# Fitting a helical minibinder to a WbqC family protein

This site on a WbqC family protein from a Calditrichota bacterium mixes aliphatic and aromatic side chains with aspartates and arginines. A binder has to cover the nonpolar surface while leaving each charged group either in water or with a suitable partner.

Target sequence: MPKTLAAALPEYLPTLPFFKKMQIADVFLLADDVMFSRQSPVQRCRIRTADGELWLSVPVLQKQRGRQNIGDVIIDETRNWRQKHWRNLRHSYQFSAYFDFFADEFSAMYDDCWQHLLEVNIASIETLCKCLQLRPEMVRASAIAIPETGSASERIAELTIACGCDVYLASPGDRRFLDETAFKKRGIQLQYLQDSGSGENWYSAVDALFQKGPVALR

Starting minibinder, 64 residues: MSDDERDALYQELLSRAAFFLSYGAKDDVVRETVREFVREHVDDDDDEELRRAAEAVLDLLRRR

Computed backbone of the complex, before any changes:
């Protein structure tokens, strides 16, 4: 049976499509060796409020050392962000049908102490996986050796091979960056996640989880 | 679309561009993709949004 690789940045409390892609994949690659970009889904997520939305942004140290990979980003723990994020989650969702079922998992997550943004993001992904009843095989891109030359499609196909997979599952937005012939040349099938077209993919998956429970992925 | 929503879409696109640049996507492909994204999601006569997107791509390429 062909095995499917999917990949994503290690995002903070990711949106539902992140987990839908993970649900389909046999191996899920976290691209921790990509350059960090402020105000991206790696640093922040959206949650629903009565008046619209609220950003939960993890504060990071501003170092003037040039480029920095996601795996190297340090949290600014001089800011009381954990208490603030947990308080905002409670305020937004405390009356949602499934909040009480999962609240302890998220409370425990925010009680932990971290140094690196990557650690927080992985904890947030694992917490959501547990609540959504997903048990993915996750791997970090930084732990996988592939040739450092070639096109993006060639390198992603090599990542797919290195992970022991036969299919690469991409997001619809990736289409313009990918060349199917590079995948075919390596015996890798390129497939795309079906576009839901829903604005509900705007919020962190916590929004769907607290309202619908574990069936949020259905 | 609000300015906050548009900024979020730009940052999501830039994050995707950072992913593909890290794996070897060519500068011209990234630039063209960002410009096409802006045209598809910004009012046709809003040259300022197109200019902002182009500057964001240039900054991304410099930091690479």
């Amino acid at each position: 049976m062909p095995k499917t690789l999917a990949a994503a940045l290690p995002e903070y409390l990711p949106t539902l499509p992140f987990f839908k892609k993970m649900q389909i994949a046999d191996v899920f690659l976290l691209a921790d060796d990509v350059m960090f970009s402020r105000q991206s889904p790696v640093q922040r997520c959206r949650i629903r409020t009565a008046d619209g939305e609220l950003w939960l942004s993890v504060p990071v140290l501003q170092k003037q050392r040039g480029r920095q990979n996601i795996g190297d980003v340090i949290i600014d723990e001089t800011r009381n962000w954990r208490q603030k994020h947990w308080r905002n989650l409670r305020h937004s969702y405390q009356f949602s049908a499934y909040f009480d079922f999962f609240a302890d998992e998220f409370s425990a997550m925010y009680d932990d102490c971290w140094q690196h943004l990557l650690e927080v993001n992985i904890a947030s992904i694992e917490t959501l996986c547990k609540c959504l009843q997903l048990r993915p095989e996750m791997v970090r891109a930084s732990a996988i050796a592939i040739p450092e030359t070639g096109s993006a499609s060639e390198r992603i196909a090599e990542l797919t091979i290195a992970c022991g997979c036969d299919v690469y599952l991409a997001s619809p937005g990736d289409r313009r960056f990918l060349d199917e012939t590079a995948f075919k040349k390596r015996g890798i099938q390129l497939q795309y996640l079906q576009d839901s077209g829903s604005g509900e993919n705007w919020y962190s998956a916590v929004d769907a989880l607290f309202q619908k429970g574990p069936v949020a992925l259905r | 679309m609000s300015d906050d929503e548009r900024d979020a879409l730009y940052q999501e696109l830039l994050s995707r561009a950072a992913f593909f640049l890290s794996y070897g996507a060519k500068d011209d492909v990234v630039r063209e993709t960002v410009r096409e994204f802006v045209r598809e999601h910004v009012d046709d006569d809003d040259d300022e949004e197109l200019r902002r997107a182009a500057e964001a791509v240039l900054d991304l390429l410099r930091r690479r």

The starting design laid its first helix across the site, with further contacts from the second and third. Each variant was built on the working design, meaning the best so far, and compared with it. All structures and binding outcomes here were predicted, and none was measured.

## 1. V30W/R63V

The V30W/R63V variant ranked far lower than the starting design. V30 on helix 2 had only grazed target F177, while R63 on helix 3 had hydrogen-bonded to the backbone of target F36. No reliable pose emerged afterward. The bulky indole or the loss of the arginine donor could have been responsible, and the start remained the working design.

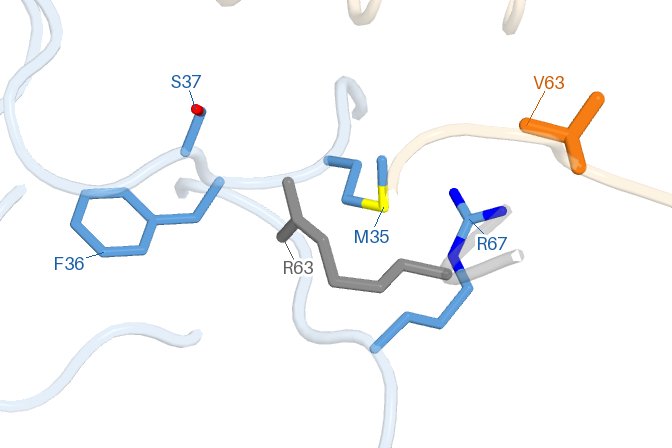
R63V laid onto the earlier pose near target M35, F36, S37 and R67, with the old side chain gray, the new one orange and target residues blue. Dashes in these pictures mark polar contacts in a single prediction; the discussion ignores those that don't recur across predictions.

## 2. F20L/R64V

For F20L/R64V, the predicted effect was strongly negative. F20 on helix 1 had nestled against target I156, D174, F177 and L178, whereas the terminal R64 scarcely reached target M35 and R67. The variant could not be placed with confidence. Losing the broad phenyl ring seemed the likelier cause, although neither change was tested alone.

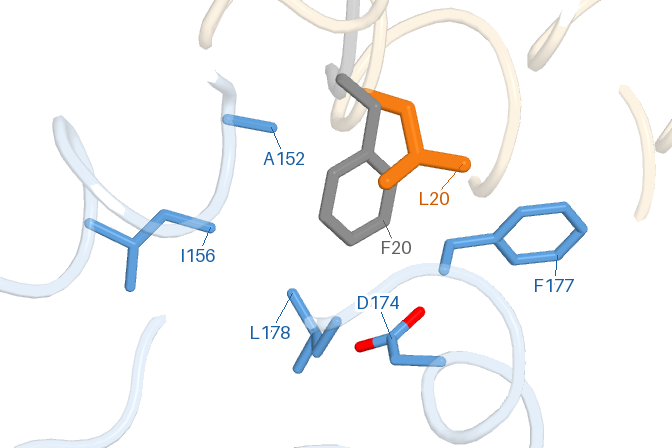
F20L among target A152, I156, D174, F177 and L178.

## 3. R16Y/S22I

Two changes on helix 1, R16Y/S22I, sent the design much lower in rank. R16 had formed a salt bridge with target D174 and lain against G173 and F177, and S22 had touched target V34. Tyrosine lacks the charge, and isoleucine puts branched bulk where a small hydroxyl sat. Either might explain why the binding pose became uncertain.

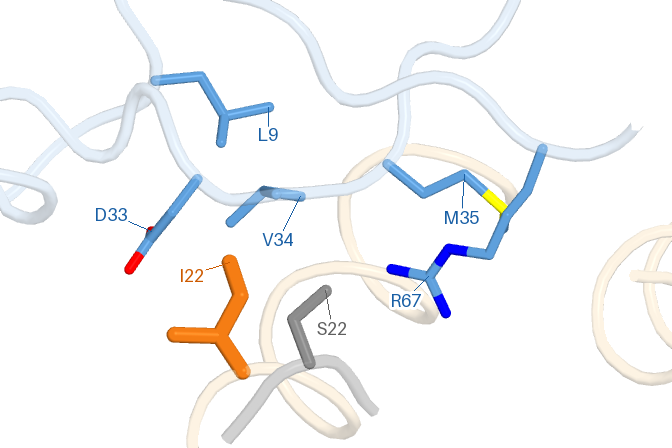
S22I superimposed on the earlier pose, beside target D33, V34, M35 and R67.

## 4. F19M/G24M

F19M/G24M also ranked far lower. F19 on helix 1 had occupied a hydrophobic pocket formed by target A7, L9, A31 and I156, and G24, in the following loop, had brushed target A152 and R155. With no dependable pose to inspect, two readings stayed open: flexible methionine replaced the rigid ring poorly, or the loop needed its glycine.

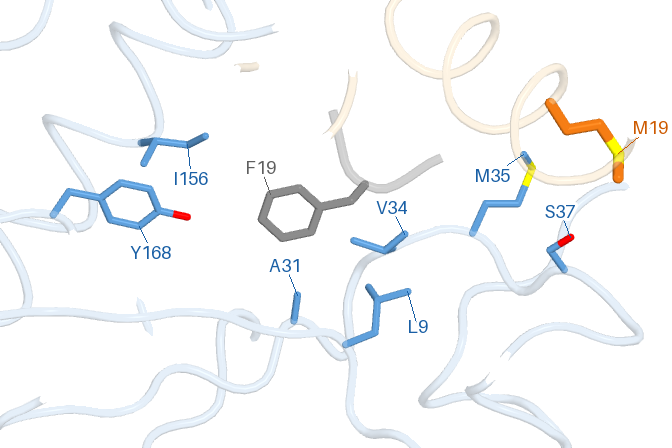
F19M overlaid on the earlier pose, with target L9, A31, V34, I156 and Y168.

## 5. E12F/R16F

The predicted effect of E12F/R16F was negative. Position 12 on helix 1 made no consistent target contact with either side chain. F16 still lay against target G173 and F177 but could not pair with D174. New contacts from binder S22 to target R67 and binder V30 to target F177 did not make up the difference. Both variants that put a ring at position 16 thus lost ground, suggesting that the charge mattered, though each carried a second change.

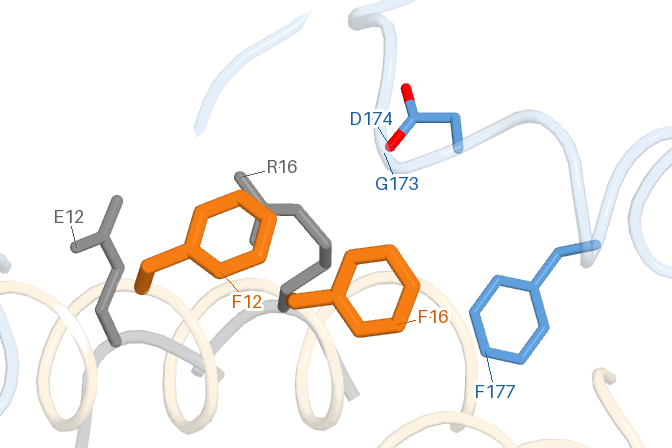
R16F and E12F, shown with target G173, D174 and F177.

## 6. G24S

On its own, G24S ranked far lower than the working design. The glycine's marginal contacts with target A152 and R155 did not explain this, and the variant had no trustworthy pose. Glycine readily adopts backbone angles that are costly for other residues, so it probably allowed the turn out of helix 1. That reading also fitted the earlier variant containing G24M.

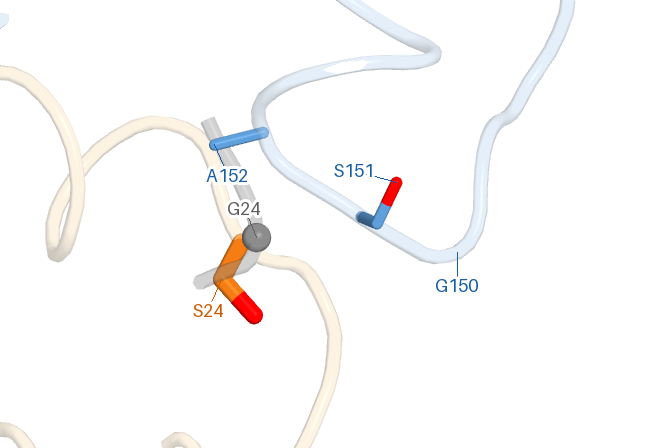
G24S next to target G150, S151 and A152.

## 7. F19H/E36R

Combining F19H/E36R had a large negative predicted effect. The pose shifted, and the more polar H19 touched target L9 and V34, giving up A7, A31 and I156. On helix 2, E36 had formed a salt bridge with target R176, and R36 now placed a positive charge beside that same arginine. Poorer burial and charge repulsion may both have contributed.

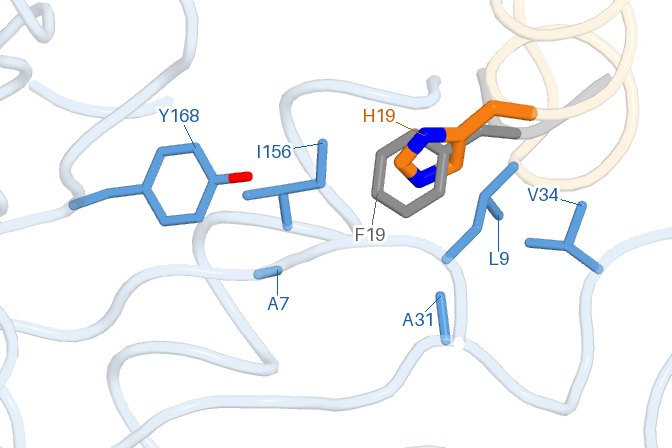
F19H with target A7, L9, A31, V34, I156 and Y168.

## 8. Y23I

With Y23I, the design ranked much lower. Y23, at the end of helix 1, had hydrogen-bonded to target D33, rested against L159 and made a main-chain hydrogen bond with A152. Isoleucine has neither the reach nor the hydroxyl of tyrosine, which may be why no convincing pose was found. Hydrophobic character alone appeared insufficient here.

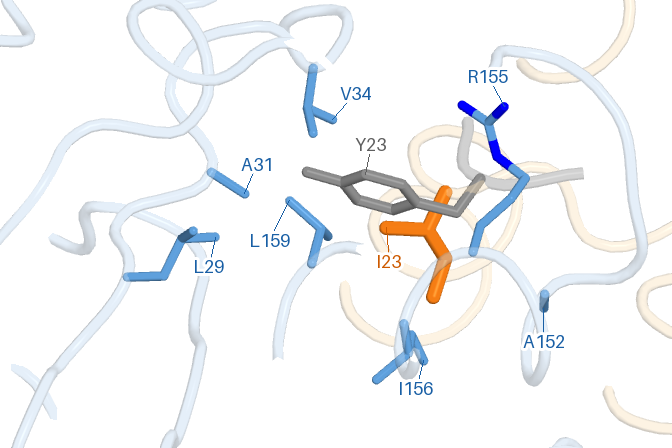
Y23I surrounded by target L29, A31, A152, R155, I156 and L159.

## 9. S22N/R62Y

The S22N/R62Y variant ranked higher and became the working design. N22 kept the contact with target V34, added a hydrogen bond to D33 and made a backbone hydrogen bond to R155. On helix 3, R62 had lacked a stable contact, and Y62 only skimmed target R67.

Elsewhere, binder Y23 settled against target I146 and I156, and binder Q11 against target S40, while helix 3 lost its links from L60 to target M35 and from R63 to target F36. An amide reaching farther than serine's hydroxyl offered a plausible explanation, but the gain could be assigned only to the pair.

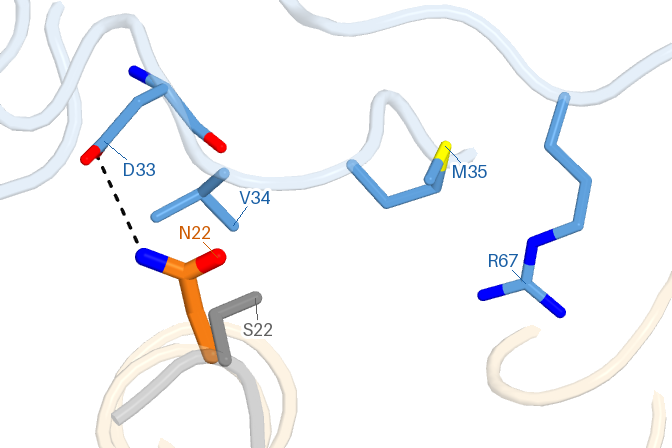
S22N alongside target D33, V34, M35 and R67.

## 10. T33W

Added to this new working design, T33W had a negative predicted effect and was dropped. T33 on helix 2 had sat against target R176 and F177. Tryptophan kept both contacts and hydrogen-bonded to the backbone of target G173. Binder V29 gained contact with target F177, but binder R16 lost it. The indole may have crowded a patch that was already well covered.

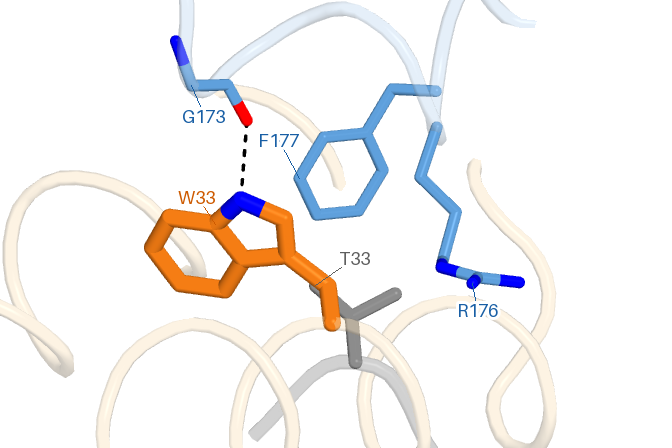
T33W near target G173, R176 and F177.

## 11. Y23F

Y23F ranked lower, so tyrosine stayed. The phenyl ring preserved the contacts with target I146, I156 and L159 and added A152, and the backbone hydrogen bond to target R155 survived. Binder N22 also gained packing against target D33. What disappeared was the bond from the tyrosine hydroxyl to that aspartate. Taken with Y23I, this suggested that the ring supplied the fit and the hydroxyl added a useful polar anchor.

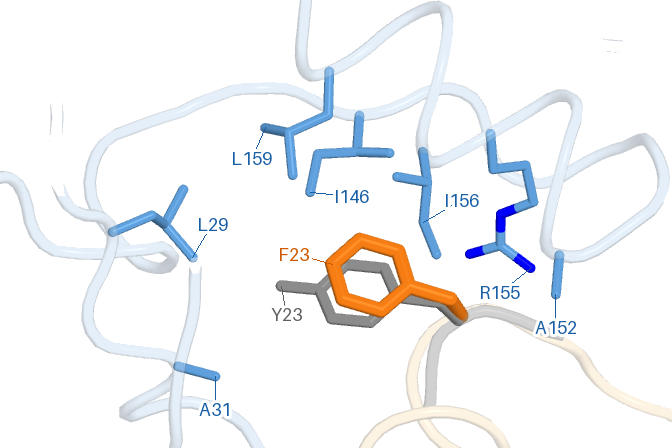
Y23F amid target I146, A152, R155, I156 and L159.

## 12. Q11E

The predicted effect of Q11E was positive, and the change joined S22N/R62Y in the working design. Q11 on helix 1 had hydrogen-bonded to the backbone of target Q39 and S40 and lain against those residues, P41 and W55. Glutamate retained the P41 and W55 contacts and traded the rest for salt bridges with target R44 and R46. Binder D4 also reached target W202, and binder L60 met target Q39. Since the two side chains are nearly the same size, charge complementarity was the likely source of the gain.

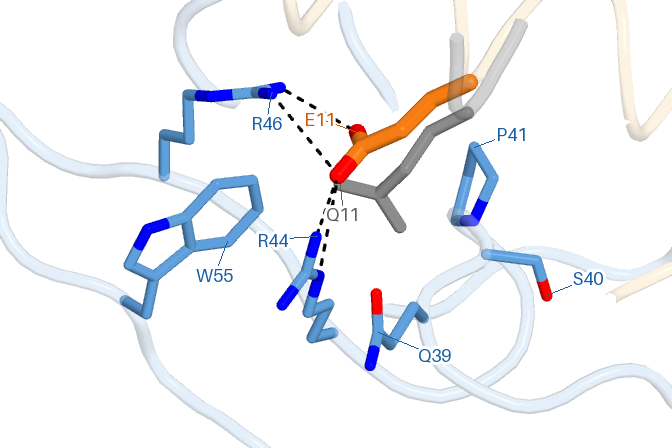
Q11E with target Q39, S40, P41, R44, R46 and W55.

## 13. E5A

E5A left the ranking essentially unchanged and was not adopted. Near the start of helix 1, glutamate and alanine both leaned on target W202. That contact apparently needed neither the carboxylate nor a long side chain.

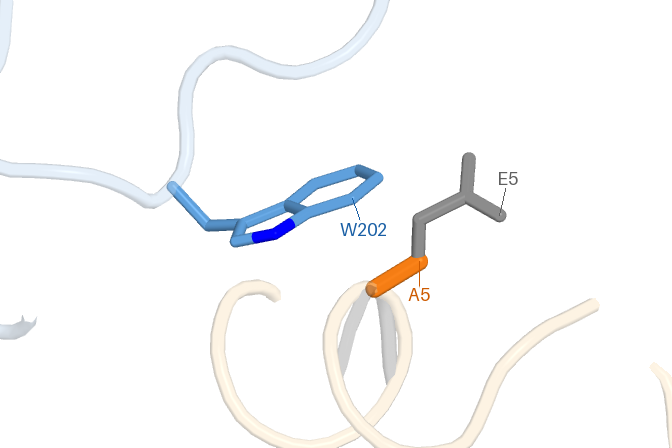
E5A beside target W202.

## 14. S15V

For S15V, the predicted effect was roughly neutral, and serine remained. Midway along helix 1, S15 had made only glancing contact with target L9, E11, S40 and P41. Valine fitted against target L9 and P41, and backbone hydrogen bonds appeared from binder L60 to target S37 and binder L61 to target R67. The contacts did not reveal why this brought no advantage.

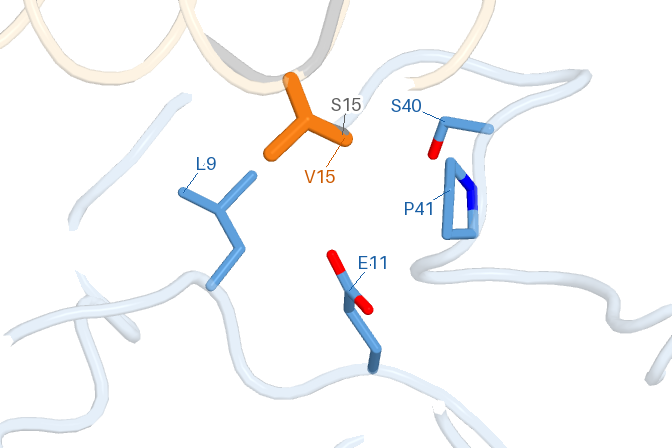
S15V facing target L9, E11, S40 and P41.

## 15. A18N/T33A

A18N/T33A ranked lower and was set aside. A18 on helix 1 had just reached target V34, and asparagine made only faint contact with target V34, M35 and S37. Binder A33 still touched target R176 and F177, while binder L60 lost target Q39. Asparagine's weaker helix propensity or alanine's smaller surface could have been the cost, but the pairing left this unresolved.

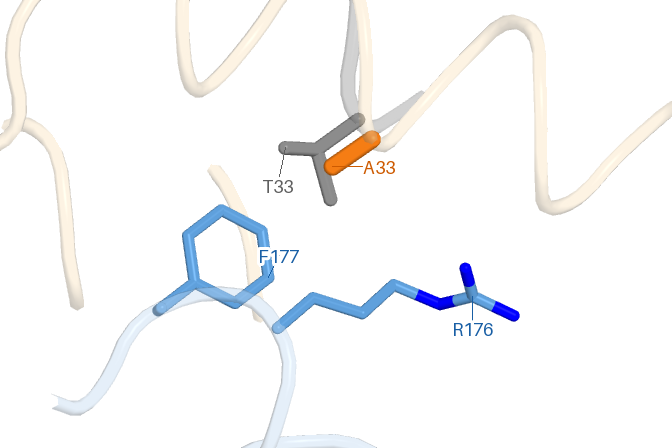
T33A next to target R176 and F177.

## The resulting design

The best design overall was variant 12, carrying Q11E/S22N/R62Y. It ranked far higher than the start, and its interface was predicted with confidence.

Final sequence: MSDDERDALYEELLSRAAFFLNYGAKDDVVRETVREFVREHVDDDDDEELRRAAEAVLDLLYRR

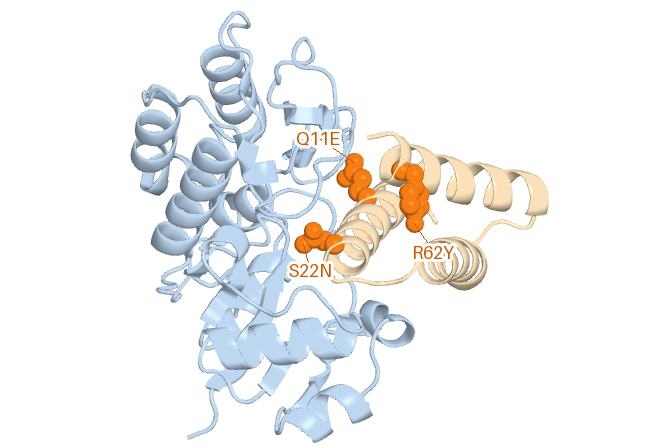
The whole final complex, with the target pale blue, the binder pale orange and the side chains changed by Q11E/S22N/R62Y as orange spheres.

## What this target wants from a binder

The predictions favored an aromatic cluster on helix 1: F19 against target A7, L9, A31 and I156, F20 against target I156, F177 and L178, and Y23 against target I146, I156 and L159. Beside it, they favored hydrogen-bond donors for target D33, supplied by the Y23 hydroxyl and by N22, followed by glycine at position 24 where the chain turned.

Around this core they favored complementary charges, with binder E11 facing target R44 and R46, binder R16 facing target D174, and binder E36 and E40 facing target R176. Threonine was preferred to tryptophan at binder position 33, while positions 5 and 15 tolerated small nonpolar replacements. Single changes supported the preferences at binder positions 11, 23, 24 and 33. Those at 16, 19, 20, 22 and 36 rested on paired changes, and the role of E40 on its modelled contact alone.

The predictions argued against replacing the core aromatics, removing the tyrosine hydroxyl, adding a side chain to the loop glycine, or breaking the charge pairs with target D174 and R176. Extra contacts alone did not ensure better predicted binding, and both gains came with a polar or charged side chain meeting a complementary partner on the target.